# A nanobody against a rhodanese-related sulfurtransferase

The starting design is a 114-residue nanobody whose three binding loops, the CDRs, rest mainly on surface loops of its target, a rhodanese-related sulfurtransferase from *Owenweeksia hongkongensis*.

Target: MFRLTKNKITLKIYNMKKLVYLMFPMLVFMASCGAQSTGDKDVTVAEAREMIKDDKVVIIDVRTPEEYEKGHLEGATLINFFGDDFDQKIAELPKDQEYLVYCHSGNRSGKAVKKMEEAGFTNTHNMTGGWSSWSAEVESKK

Starting nanobody: QVQLVESGGGLVQAGGSLRLSCAASGSTIYLYRMGWYRQAPGKQRELVAAINLLGEITYADSVKGRFTLSRDNAKNTVYLQMNSLKPEDTAVYYCNVNRRKDYWGQGTQVTVSS

The predicted pose of the binder on its target:
């Protein structure tokens, strides 16, 4: 009776330790994934202007070709978020490079950054406010 | 800061071929648009061909079908294969990289004789 009770308690403790051990890695992994998303922060237009002074940052415009032709950030590469080949084009990019990603308002580029993070990109930034805020700041200084 | 070295220019007869090379400094330079412009005497510098980080190539209409741009990412080098050369292709050819601004090589002379 005591030996069966000890075995039940030991098995219960082992199962709780094993369960905590499995849940602990899962919780740490989930928290680490969210917390270790280093460099994957939204940036303002002001932060983006400082960021792109380093010419190693790659600028991705995820708008349409028509929007791009009307005006875009200097040196930006166009990858249309709604293009059938968006995922293929993103897959061709080096994943450890720093990216500034923008669209008109930040919505498409927020979704684009999420897709890039899911594909293993480690250093991507969505510019909130997008081209709309960027171009409005330029006009307000005239 | 960005260094561009062109080679492969020279004198060639009409109908001939040349291959230009442009080696760029920097391990990630191919992440930007690279290509070739040319300037003939008394004319403005004009685009010949450019390639972006996705490998998408733009050609000037005057060279389509005769010139081929290619890139070696491991060497940070672009090549311009120029076939069926014409006297009107005579110019100084400049390598270009567009990062936040345009970077230019010193140029290489191409002369196509009649």
């Amino acid at each position: 009776m005591f030996r069966l009770t000890k075995n039940k308690i030991t098995l219960k403790i082992y199962n709780m330790k094993k369960l905590v051990y499995l849940m602990f890695p899962m919780l740490v992994f989930m928290a680490s994934c969210g917390a270790q998303s280093t460099g994957d922060k939204d940036v303002t237009v002001a932060e983006a202007r400082e960021m792109i002074k380093d010419d190693k940052v790659v600028i991705i415009d995820v708008r349409t070709p028509e929007e791009y032709e009307k005006g875009h950030l200097e040196g930006a590469t166009l990858i249309n978020f709604f293009g059938d080949d968006f995922d293929q084009k993103i897959a061709e990019l080096p994943k450890d490079q720093e990216y500034l990603v923008y669209c008109h308002s930040g919505n498409r580029s927020g979704k684009a950054v999420k897709k890039m993070e899911e594909a293993g990109f480690t250093n991507t930034h969505n510019m909130t406010g997008g081209w709309s805020s960027w171009s409005a700041e330029v006009e307000s200084k005239k | 800061q960005v260094q561009l070295v062109e080679s492969g220019g020279g004198l060639v007869q009409a109908g001939g071929s040349l291959r230009l090379s442009c080696a760029a400094s920097g391990s990630t330079i191919y992440l930007y648009r690279m290509g070739w412009y040319r300037q003939a005497p008394g004319k403005q510098r004009e685009l010949v061909a450019a390639i972006n980080l996705l490998g998408e190539i733009t050609y000037a209409d005057s060279v389509k079908g005769r010139f081929t741009l290619s890139r070696d990412n491991a060497k940070n080098t672009v090549y311009l294969q120029m076939n069926s050369l014409k006297p009107e292709d005579t110019a100084v050819y400049y390598c270009n990289v567009n990062r936040r601004k345009d970077y230019w090589g010193q140029g290489t002379q191409v002369t196509v004789s009649s």

Structures and binding changes alike come from computational modelling, not measurement. Numbering is sequential along each chain, with no antibody scheme.

The binder's Leu31 (CDR1), Leu53 and Leu54 (CDR2) cover a largely nonpolar patch, and its Glu56 pairs with target Lys89. In CDR3, Asn98 hydrogen-bonds to target Glu74, while Arg99 and Arg100 gather around target Asp55.

Every swap is in the binder. Each mutant is built from and compared with the running best, initially the starting design.

## CDR1 and CDR2 on the nonpolar patch

Is Leu31→Asn with Tyr32→Leu likely to hurt the interaction? Yes, predicted binding is far worse. Leu31 normally lies against target Val58, Pro94 and Gln97, and Tyr32 hydrogen-bonds to the backbone of target Asp55. Asparagine adds polarity, and leucine's side chain cannot form that bond. The mutant has no reliable placement, and either swap could be responsible.

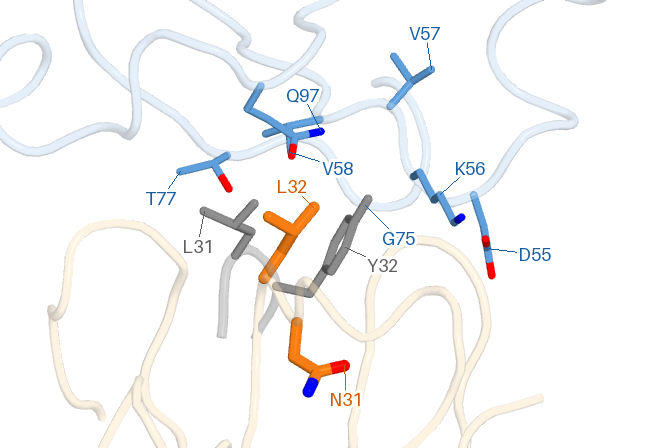
Leu31→Asn and Tyr32→Leu near target Asp55, Val58 and Gln97, with old side chains gray, new ones orange and target residues blue. Each close-up shows one of several predicted models, with close polar atoms joined by dashes; only those that persist from model to model count as bonds in the text.

Is the effect of Leu54→Ser on affinity positive, negative, or null? Strongly negative, in the prediction. Leucine nestles against target Thr77, Ile79 and Lys89. Small, polar serine probably cannot cover that surface, and no convincing bound arrangement emerges.

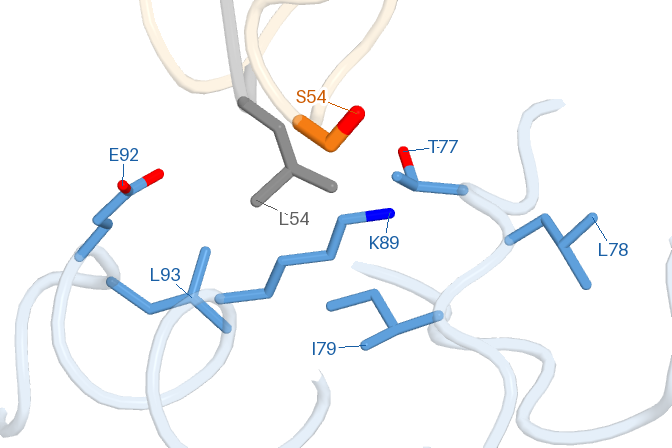
Leu54→Ser beside target Thr77, Ile79 and Lys89.

Tyr32→Phe with Leu53→Glu: good idea or bad idea for binding? Bad idea; modelled binding drops. Lacking the hydroxyl, Phe32 trades the bond to target Asp55 for contact with target Val58. Leu53 rests on target Thr77 and Leu93, whereas Glu53 only grazes target Tyr68 and Ala76, perhaps because charge suits the patch poorly. The binder shifts, making new CDR1 contacts but pulling its Leu54 off target Ile79 and Lys89.

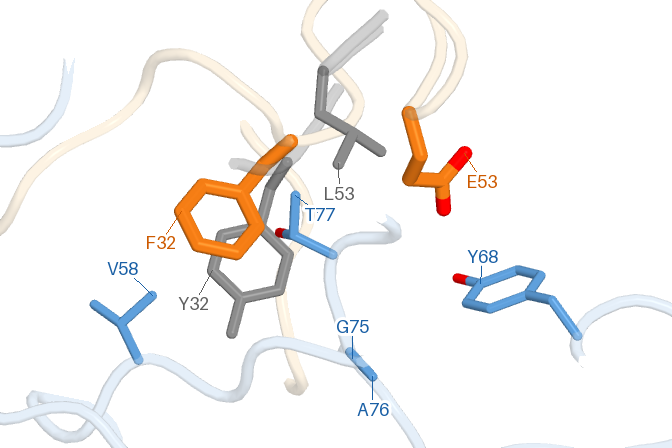
Tyr32→Phe and Leu53→Glu with target Val58, Tyr68 and Thr77.

Is Leu31→Tyr with Leu54→Asn harmful or helpful to the complex? Very harmful, by prediction, and the binder's position becomes uncertain. Tyrosine might crowd target Pro94, while asparagine puts a polar group by target Ile79. Their separate costs are unknown.

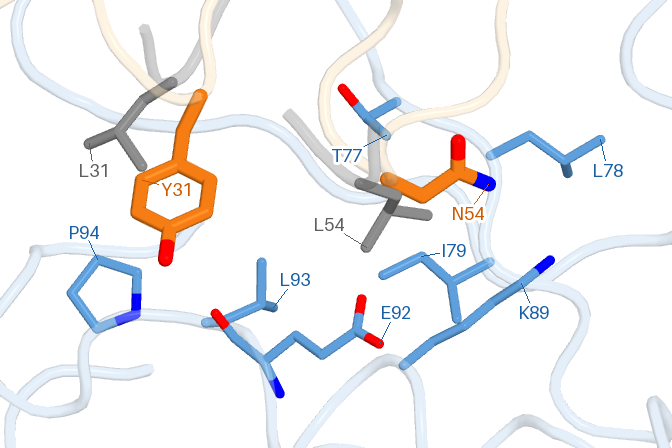
Leu31→Tyr and Leu54→Asn near target Ile79, Lys89 and Pro94.

## Around target Asp55 and Lys89

Would you expect Tyr103→Phe to help the binder engage? No, modelled engagement is about the same. Tyr103 only brushes target Asp55, and phenylalanine makes no lasting contact, so the hydroxyl seems to matter little in this design. The swap is not kept.

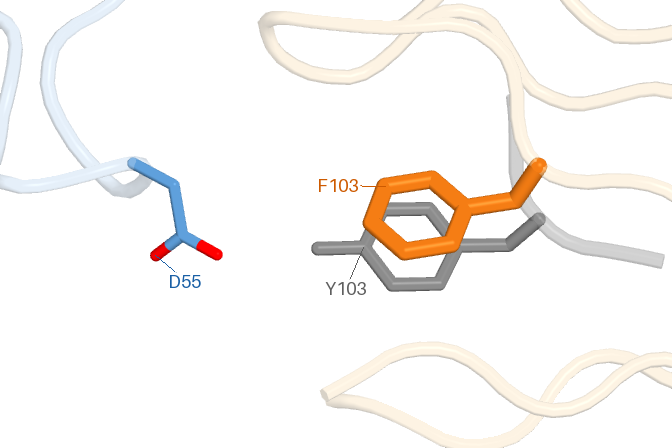
Tyr103→Phe near target Asp55.

What does Arg99→Tyr do to affinity? It is predicted to reduce it. Arginine forms a salt bridge with target Asp55 and hydrogen-bonds to its backbone. Tyrosine instead leans on target Asp55 and Gly75 and bonds to the backbone of target Val57, while binder Arg100 loses its packing against Asp55. The new contacts apparently cannot replace the charge pair.

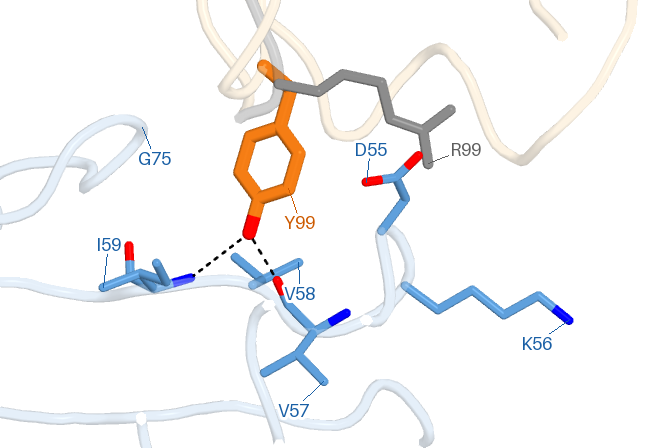
Arg99→Tyr among target Asp55, Val57 and Gly75.

Is Glu56→Gly likely to hurt the interaction? Yes, the computed loss is large, with no dependable pose. Glycine removes the salt bridge to target Lys89 and may also loosen CDR2.

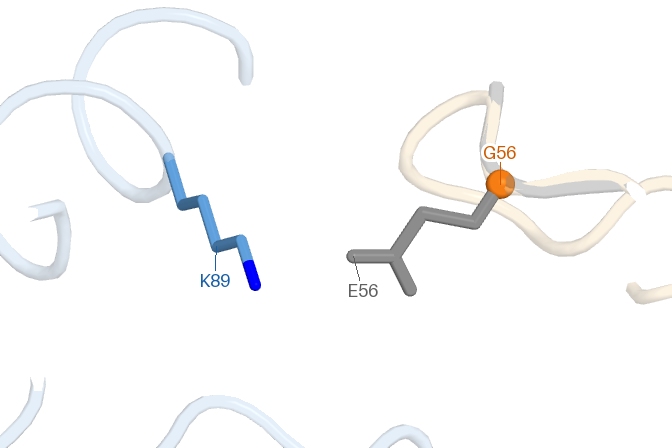
Glu56→Gly opposite target Lys89.

Is the effect of Glu56→Lys positive, negative, or null? Sharply negative for predicted affinity. The mutant cannot be placed reliably, but in the old arrangement it would face target Lys89 with a like charge. Together with the glycine result, this suggests that the negative charge matters.

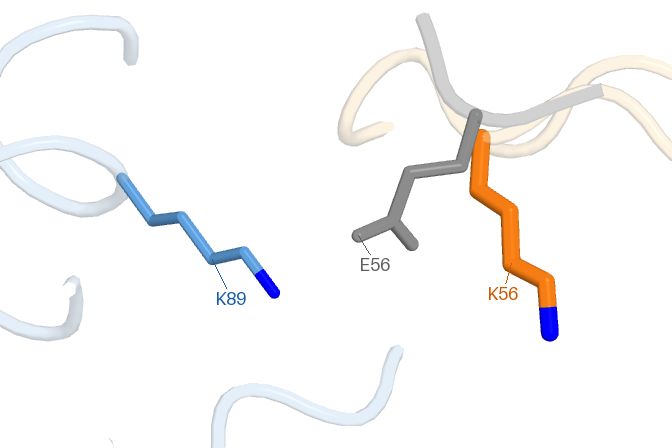
Glu56→Lys opposite target Lys89.

## Binder positions 32 and 54

Tyr32→Trp with Leu54→Gln: good idea or bad? Bad; predicted binding falls steeply, leaving no trustworthy pose. Tryptophan is bulkier and lacks tyrosine's hydroxyl for bonding to target Asp55. Glutamine roughly preserves leucine's size but brings an amide toward target Ile79, probably a poor match.

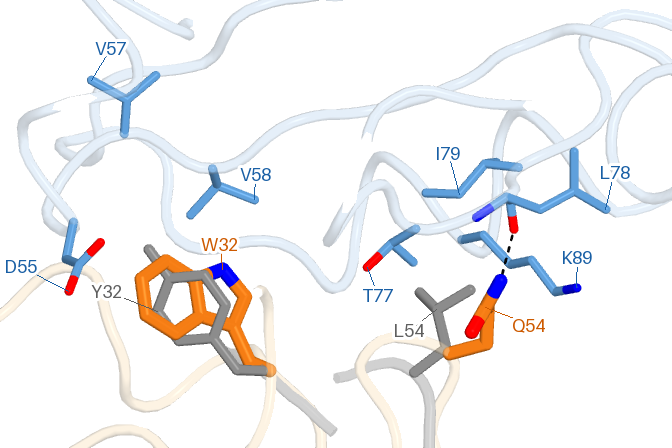
Tyr32→Trp and Leu54→Gln with target Asp55, Val58 and Ile79.

Is Tyr32→Val with Leu54→Gly harmful or helpful? Very harmful in the model, which finds no clear docking. Valine's side chain cannot bond to target Asp55, and glycine has none to cover target Thr77 and Ile79. The starting design remains the running best.

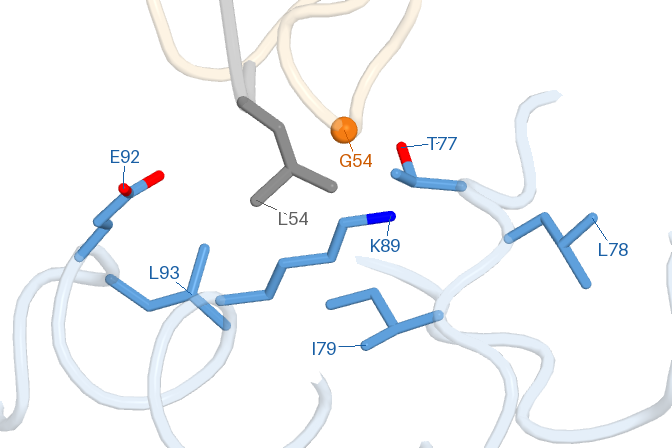
Leu54→Gly beside target Thr77, Ile79 and Lys89.

## CDR3 and CDR2, from target Ile52 to Glu92

Would you expect Arg100→Phe to help the binder engage? Yes, it is predicted to help, and it becomes the running best. Arginine hydrogen-bonds to the target backbone at Ile52, Asp54 and Val57. Phenylalanine gives up those bonds and lies against target Ile52. Binder Tyr103 gains a hydrogen bond to target Asp55, although binder Asp102 approaches the like charge of target Glu74. A ring sheds water more cheaply than a charged group, which may explain the gain.

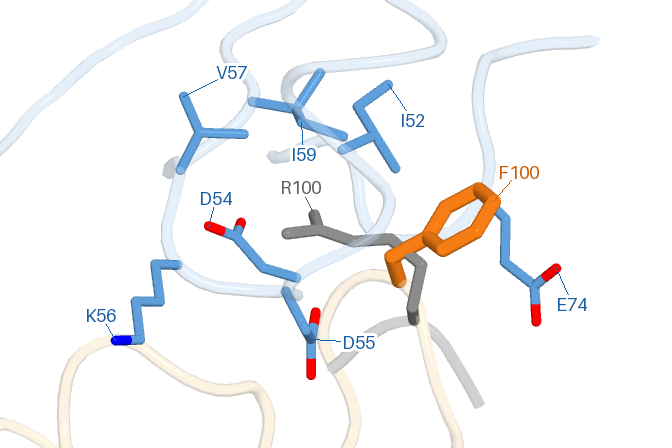
Arg100→Phe among target Ile52, Asp54, Asp55 and Val57.

What does Leu53→Ile with Lys101→Arg do to affinity? It leaves predicted affinity about level, so neither is kept. Ile53 retains target Thr77 and Leu93 and adds target Val58 and Pro94, but binder Leu31 loses that proline, possibly cancelling any gain. Arg101, like the lysine, only skims the target.

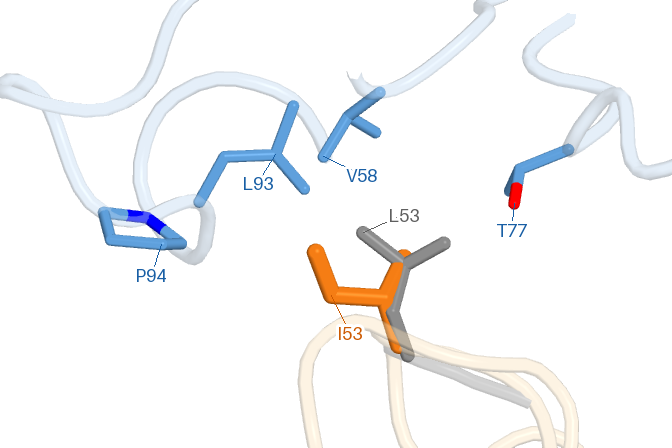
Leu53→Ile among target Val58, Thr77, Leu93 and Pro94.

Is Lys101→Tyr with Tyr103→Gln likely to hurt the interaction? Yes, severely, according to the model, and no reliable pose remains. Lys101 hardly meets target Asp55, but Tyr103 now hydrogen-bonds to it. Shorter glutamine may not reach, and losing a positive charge near this acidic residue could also contribute.

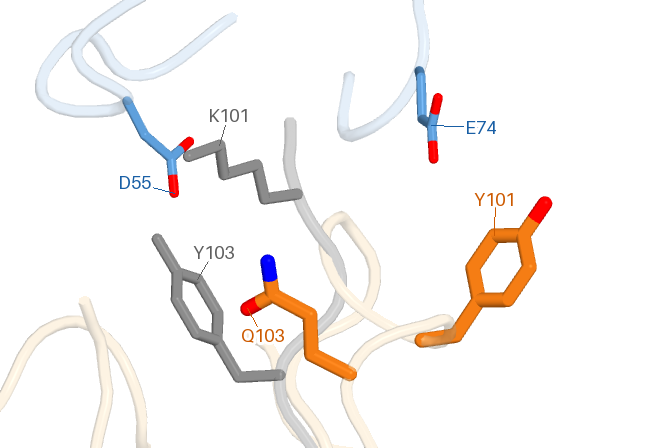
Lys101→Tyr and Tyr103→Gln near target Asp55 and Glu74.

Is the effect of Leu54→Phe with Phe100→Tyr positive, negative, or null? Positive for predicted affinity, and both enter the running best. Phe54 keeps leucine's contacts with target Thr77, Ile79 and Lys89 and extends to target Glu92. Tyr100 stays on target Ile52 and adds target Asp55. Broader coverage plausibly helps, though neither swap can be credited alone.

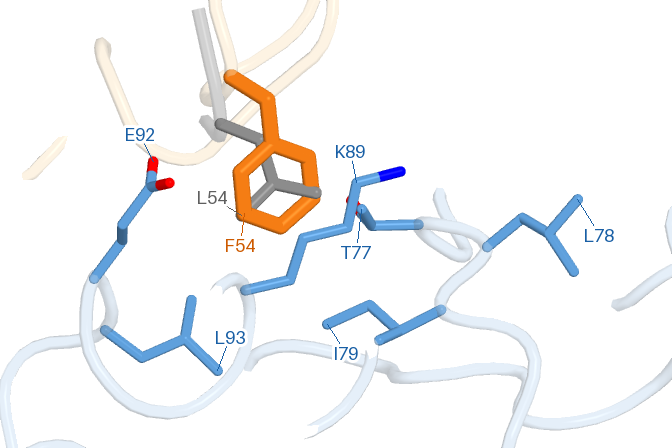
Leu54→Phe against target Thr77, Ile79, Lys89 and Glu92.

## The nonpolar patch and the loops around it

Leu31→Ser: good idea or bad idea for binding? Bad idea; computed binding plunges, and the pose is unresolved. Serine is probably too small and polar to replace leucine against target Val58, Pro94 and Gln97. This mutant isolates the importance of position 31.

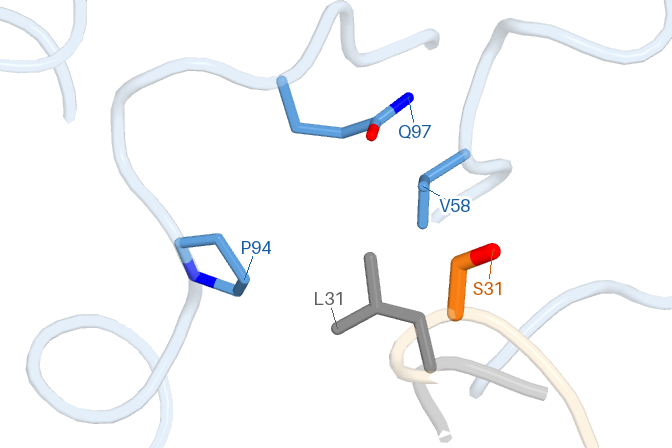
Leu31→Ser near target Val58, Pro94 and Gln97.

Is Phe54→Met with Tyr100→Arg harmful or helpful? Markedly harmful, the model predicts. Met54 gains target Leu93 but loses target Thr77 and Glu92, and Arg100 keeps target Asp55 but leaves target Ile52. Binder Tyr32 and Arg99 gain contacts with that aspartate without making up the loss. Flexible chains may fit these sites less well than rings.

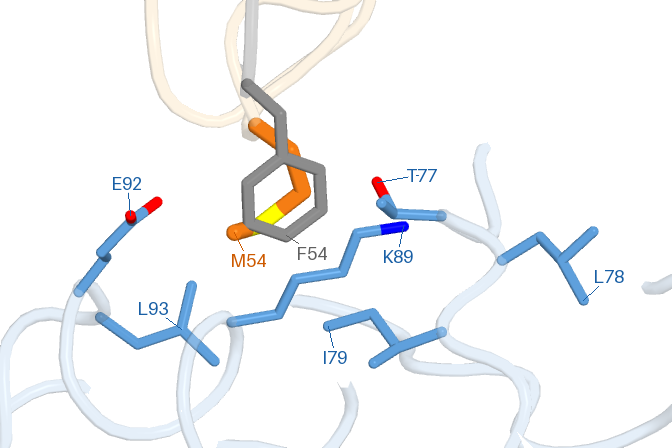
Phe54→Met beside target Thr77, Ile79, Glu92 and Leu93.

Would you expect Ile29→Ser with Lys101→Arg to help the binder engage? No, predicted engagement is far poorer. Position 29 has no stable target contact before or after, and position 101 merely brushes target Glu74 in both. The contacts do not explain this result.

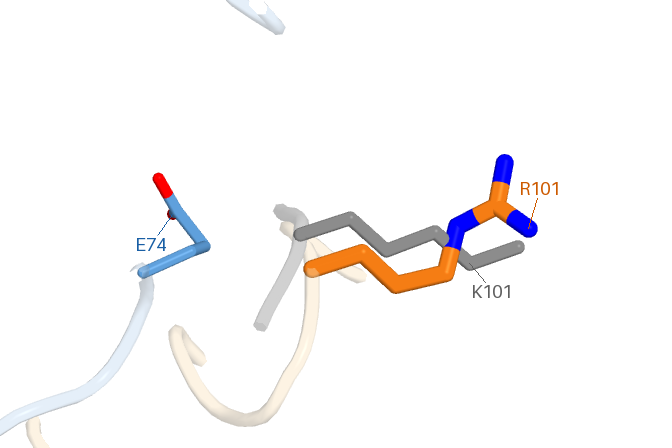
Lys101→Arg near target Glu74.

What does Leu53→Ile alone do to affinity? Predicted affinity holds roughly steady, and the swap is not kept. Contact with target Thr77 and Leu93 lightens, perhaps offset by binder Phe54 reaching that leucine. Binder Glu56 also nears the like charge of target Asp85.

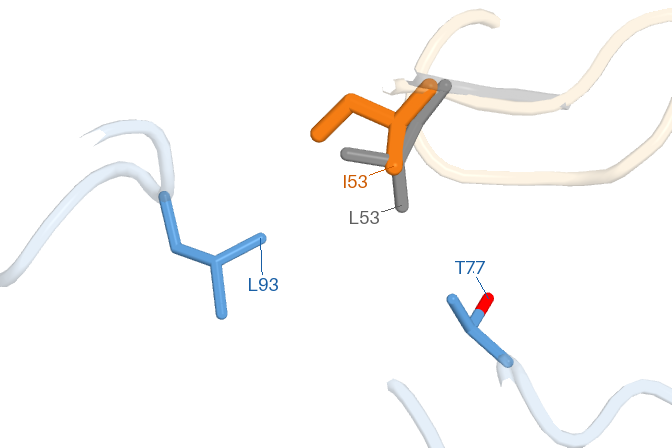
Leu53→Ile beside target Thr77 and Leu93.

## The whole interface

The overall best design carries Leu54→Phe and Arg100→Tyr, the latter by way of phenylalanine. It is predicted to bind far better than the start, with moderate confidence in the modelled interface.

Final nanobody: QVQLVESGGGLVQAGGSLRLSCAASGSTIYLYRMGWYRQAPGKQRELVAAINLFGEITYADSVKGRFTLSRDNAKNTVYLQMNSLKPEDTAVYYCNVNRYKDYWGQGTQVTVSS

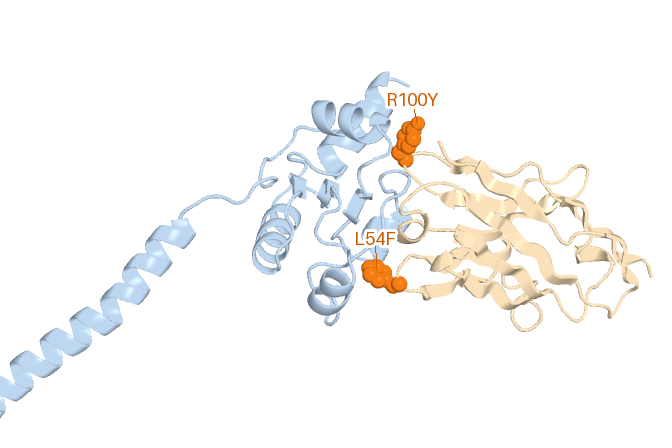
The final complex, with the target pale blue, the binder pale orange, and binder Phe54 and Tyr100 as orange spheres.

On the nonpolar patch, the predictions favor substantial hydrophobic side chains: leucine at binder position 31, leucine or isoleucine at 53, and phenylalanine at 54, tested alongside Tyr100. At binder position 100 they favor an aromatic ring against target Ile52.

They also favor keeping the salt bridges from binder Glu56 to target Lys89 and from binder Arg99 to target Asp55. The best design retains binder Tyr32 against target Val58, and hydrogen bonds from binder Asn98 to target Glu74 and binder Tyr103 to target Asp55.

The predictions argue against small or polar residues at binder positions 31 and 54, and against removing either salt bridge. Paired swaps also suggest caution about a charge at 53, and about replacing Ile29 even though it makes no steady contact with the target.